Researcher: The target is cellular retinoic acid-binding protein 1: MPNFAGTWKMRSSENFDELLKALGVNAMLRKVAVAAASKPHVEIRQDGDQFYIKTSTTVRTTEINFKVGEGFEEETVDGRKCRSLATWENENKIHCTQTLLEGDGPKTYWTRELANDELILTFGADDVVCTRIYVRE

The starting design is a 67-residue minibinder: ESPREYIAILIMIIQAIVLFLNDPSGRLSEEEKREEAGALVELYREALREYRRALRRYRREHGLEHQ

Where do they meet?

Modeller: The binder's two helices lie against a helical stretch of the target carrying Met28, Leu29, Lys31, Val32, Ala35 and Ala36, and against loop residues Thr58 and Val59. Around this largely hydrophobic patch, the binder also reaches target Asn26, Lys39 and His41. All structures and binding effects here are computed predictions, not measurements.

Researcher: Binder Phe20, in the first helix, rests on target Ala36, Thr58 and Val59. Would you expect phenylalanine 20 to isoleucine to help engagement?

Modeller: Yes, it should help, and this mutant becomes the parent for further mutations. Ile20 keeps only the Thr58 contact, so contacts don't explain the gain. A compact, branched side chain may fit more easily beside the loop.

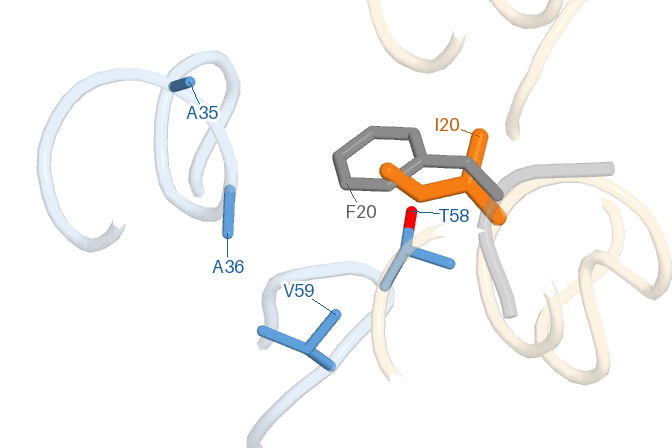
Phenylalanine 20 (gray) to isoleucine (orange), with target Ala35, Ala36, Thr58 and Val59 in blue. Here and below, any dashes link polar atoms that lie close in one sampled model; only those that persist from model to model count as bonds in the text.

Researcher: Glu1, at the binder's tip, touches target Asn26. Is glutamate 1 to methionine worth pursuing?

Modeller: Not for binding, which is predicted to be about the same, so the parent stays. Methionine also touches Asn26, suggesting that this contact needs no negative charge.

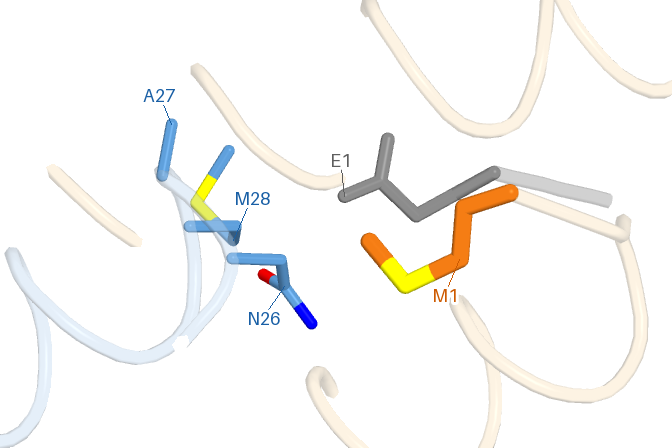
Glutamate 1 to methionine, with target Asn26, Ala27 and Met28.

Researcher: Glu46, in the binder's second helix, lies against target Met28 and forms a salt bridge with Lys31. What's glutamate 46 to tyrosine likely to do to binding?

Modeller: Likely diminish it. Tyrosine reaches both residues, but its neutral ring cannot pair with the lysine's charge, which probably accounts for the loss.

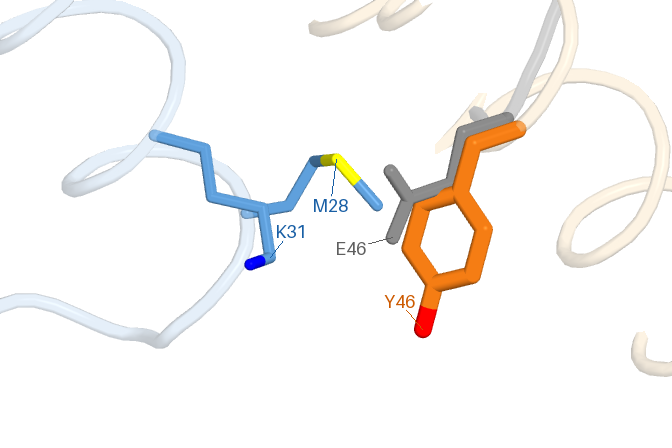
Glutamate 46 to tyrosine, with target Met28 and Lys31.

Researcher: Tyr51, further along that helix, has no lasting contact with the target. Is tyrosine 51 to phenylalanine a stronger binder, a weaker binder or no change?

Modeller: No change is predicted. Phenylalanine doesn't engage the target either, so the missing hydroxyl seems unimportant to binding.

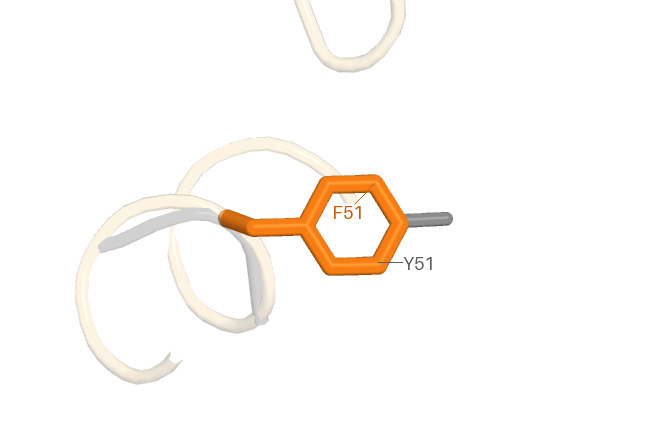
Tyrosine 51 to phenylalanine, with no target residue near enough to show.

Researcher: Arg27, in the binder's connecting loop, leans on target His41. Would arginine 27 to tyrosine bind less well than the parent?

Modeller: No, it should bind about as well, and Arg27 stays. Tyrosine meets target His41 and Ser56, while binder Ile20 loses target Thr58. The gain and loss may cancel.

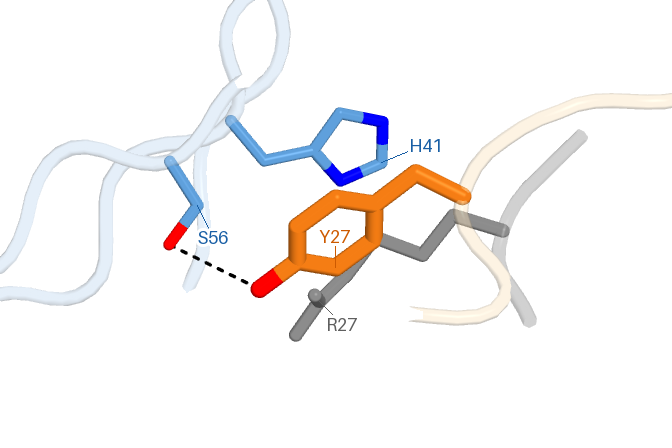
Arginine 27 to tyrosine, with target His41 and Ser56.

Researcher: Binder Ala39, in the second helix, just grazes target Ala35. Does alanine 39 to glutamate reduce affinity?

Modeller: No, predicted affinity stays much as it is, and the parent keeps alanine. Glutamate also only brushes Ala35, so its charge can presumably remain in water.

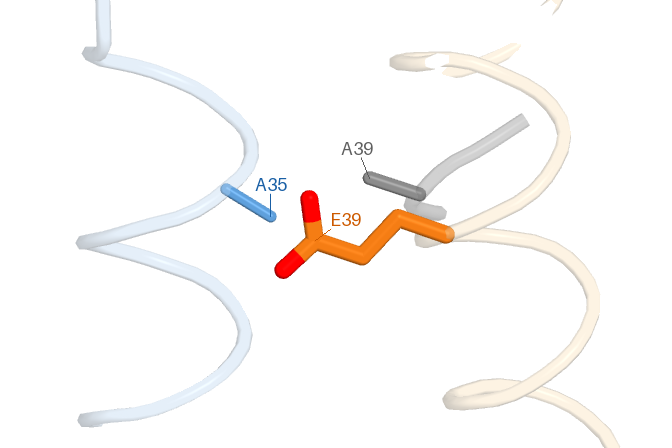
Alanine 39 to glutamate, with target Ala35.

Researcher: Back to the binder loop's contact with target His41. Would you expect arginine 27 to alanine to help?

Modeller: No, it should hinder engagement. Alanine makes no stable contact with the target. Since tyrosine is tolerated, reaching His41 seems to matter more than carrying a positive charge.

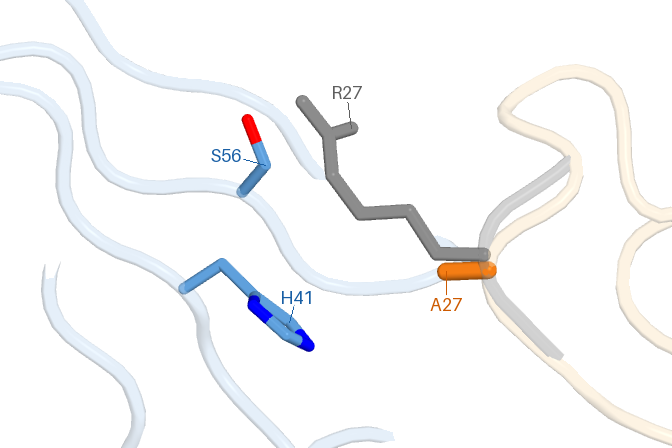
Arginine 27 to alanine, with target His41 and Ser56.

Researcher: Binder Ala47, in the second helix, sits against target Met28. Is alanine 47 to methionine worth pursuing?

Modeller: No, it is predicted to bind worse. Met47 still touches Met28, binder Tyr6 joins it, and binder Arg27 gains a hydrogen bond to target His41. However, binder Glu1 loses target Asn26, and binder Glu46 loses Met28. The extra bulk may unsettle a close fit.

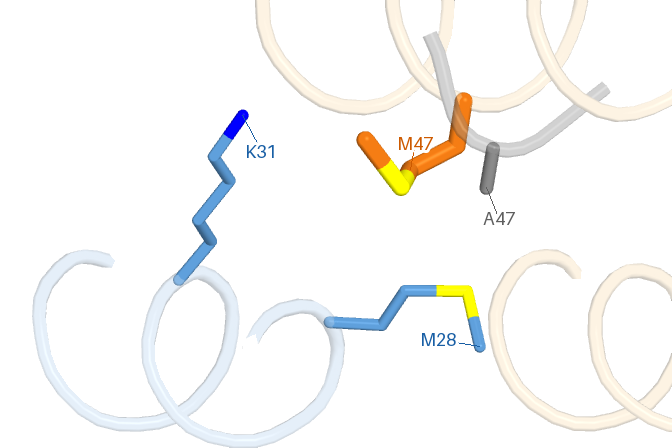
Alanine 47 to methionine, with target Met28 and Lys31.

Researcher: One helical turn earlier, binder Leu43 contacts target Lys31 and Val32. What's leucine 43 to tryptophan likely to do to binding?

Modeller: Likely diminish it greatly. The mutant can't be placed reliably on the target, so its contacts are unknown. The large indole may simply have no room against the target helix.

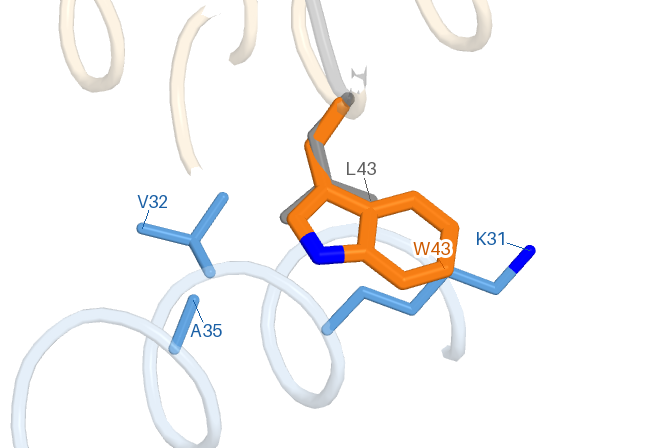
Leucine 43 to tryptophan, with target Lys31, Val32 and Ala35.

Researcher: Binder Leu40, on the same helix face, touches target Ala35. How would you sort leucine 40 to phenylalanine: stronger, weaker or no change?

Modeller: A much stronger binder in the predictions, and the new parent, retaining Ile20. Phe40 covers target Ala35 and Ala36, whose small side chains plausibly leave room for a flat ring. Binder Tyr6 also picks up target Met28, and binder Ala16 and Ile20 reach target Val59. This broader packing apparently outweighs a lost salt bridge between binder Glu32 and target Lys39.

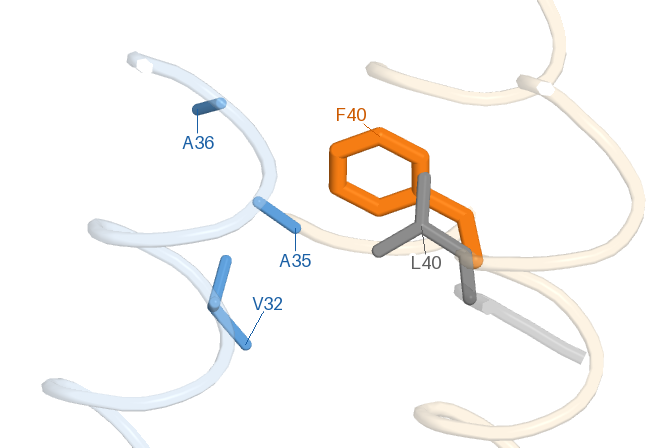
Leucine 40 to phenylalanine, with target Val32, Ala35 and Ala36.

Researcher: Binder Glu1 still touches target Asn26. Would glutamate 1 to lysine bind less well than this parent?

Modeller: Yes, less well, as modelled. Lysine keeps the Asn26 contact, so contacts offer no explanation. Neutral methionine is tolerated in the earlier parent, which suggests that positive charge is unwelcome here.

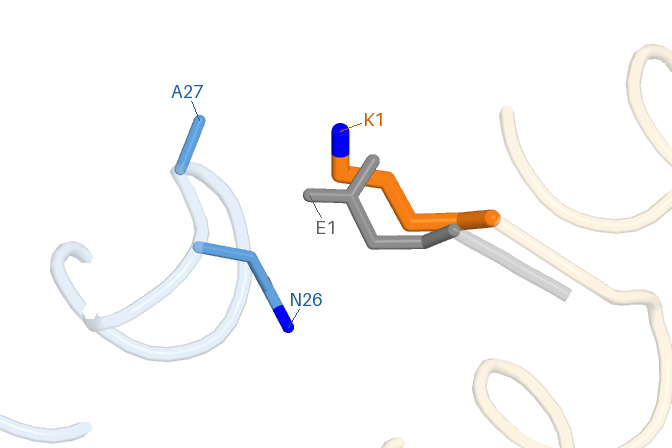
Glutamate 1 to lysine, with target Asn26 and Ala27.

Researcher: Binder Leu43 now nestles among target Met28, Lys31 and Val32. Does leucine 43 to methionine reduce affinity?

Modeller: Yes, it reduces the predicted affinity. Methionine keeps those partners and adds target Ala35, so lost contacts aren't the cause. Its flexible, unbranched chain may fill the space less snugly than leucine.

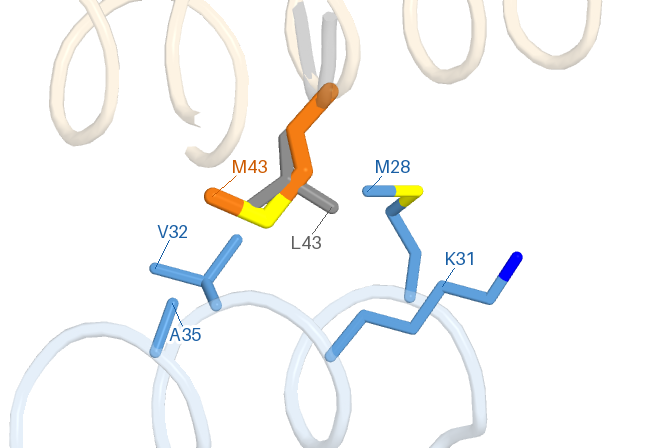
Leucine 43 to methionine, with target Met28, Lys31, Val32 and Ala35.

Researcher: Starting from those same leucine contacts, would you expect leucine 43 to valine to help?

Modeller: No, it should hinder engagement. Valine holds target Lys31 and Val32 but loses Met28, and binder Ala16 comes away from target Val59. Valine is probably too short, and it also favors helices less than leucine does.

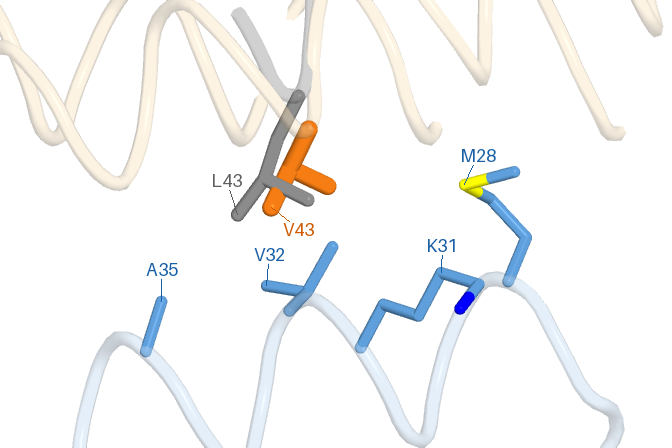
Leucine 43 to valine, with target Met28, Lys31, Val32 and Ala35.

Researcher: In this parent, binder Ala39 has no consistent target contact. Is alanine 39 to valine worth pursuing?

Modeller: Yes, it is predicted to bind better and becomes the parent. Valine only skims target Ala35, so the contacts explain little. It may add some nonpolar cover at the interface's edge, which glutamate would supply less well.

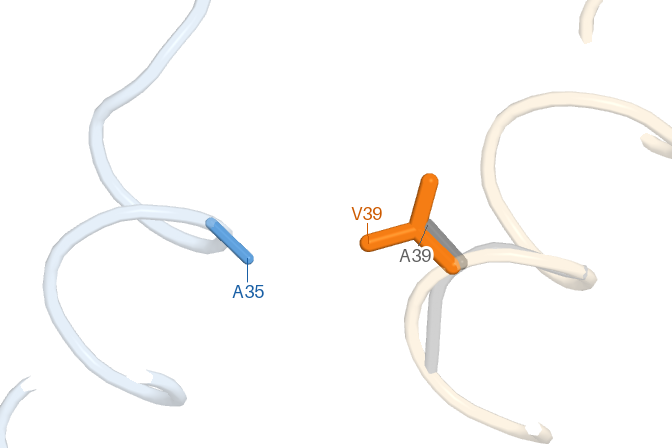
Alanine 39 to valine, with target Ala35.

Researcher: Binder Ala47 remains against target Met28. What's alanine 47 to leucine likely to do to binding?

Modeller: Likely diminish it sharply. Leu47 touches Met28, but binder Leu43 no longer does, and binder Ala16 loses target Val59. As with methionine here, a larger side chain seems to disturb the surrounding fit.

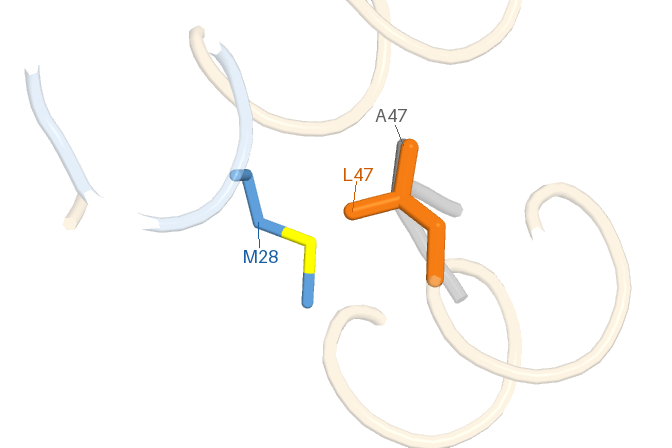
Alanine 47 to leucine, with target Met28.

Researcher: Binder Ile20 now lies against target Thr58 and Val59. Which bin does isoleucine 20 to leucine fall into: stronger, weaker or no change?

Modeller: A far weaker binder, by prediction. Leucine keeps Thr58, but both it and binder Ala16 lose Val59. The two side chains are isomers, so shape is the likely cause: branching next to the backbone may suit this target loop better.

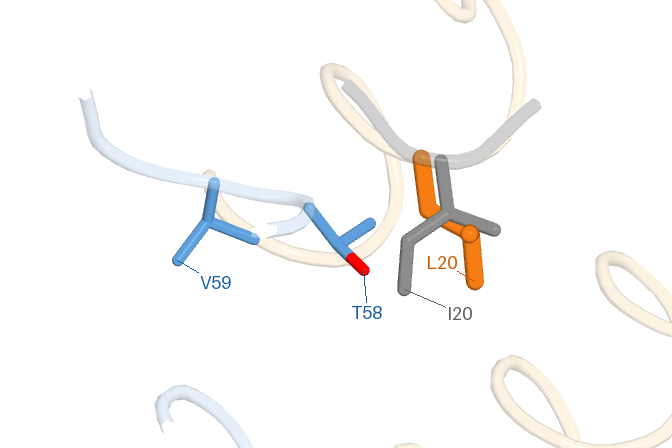
Isoleucine 20 to leucine, with target Thr58 and Val59.

Researcher: Which design comes out best overall?

Modeller: The one combining phenylalanine 20 to isoleucine, leucine 40 to phenylalanine and alanine 39 to valine. It has a confidently modelled interface and is predicted to bind far better than the start. Its sequence is: ESPREYIAILIMIIQAIVLILNDPSGRLSEEEKREEAGVFVELYREALREYRRALRRYRREHGLEHQ

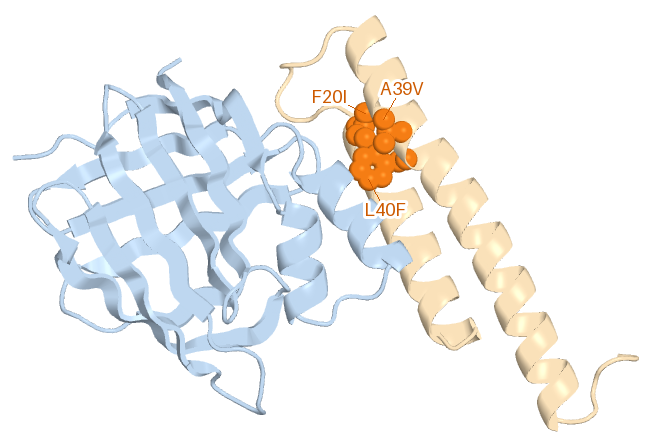
The final complex, with the target pale blue, the binder pale orange and side chains that differ from the start as orange spheres.

Researcher: What does this target want from a binder?

Modeller: The predictions favor closely fitted hydrophobic packing. Against the target helix, that means phenylalanine at binder position 40 over target Ala35 and Ala36, leucine at 43 among target Met28, Lys31 and Val32, and a small alanine at 47 beside Met28. They also favor isoleucine at 20 against target Thr58 and Val59, and valine at 39 on the edge. Binder Tyr6, Ile9, Met12, Ile13, Ala16 and Leu19 complete the packing, and binder Glu36 hydrogen-bonds to target Thr58, though no mutant tests these positions.

Among the polar contacts, the predictions favor glutamate at 46 to pair with target Lys31, and a side chain at 27 long enough to reach target His41. They argue against lysine at 1, extra bulk at 47, leucine or phenylalanine at 20, and tryptophan, methionine or valine at 43. The shape of each side chain appears to count for more than how many target residues it touches.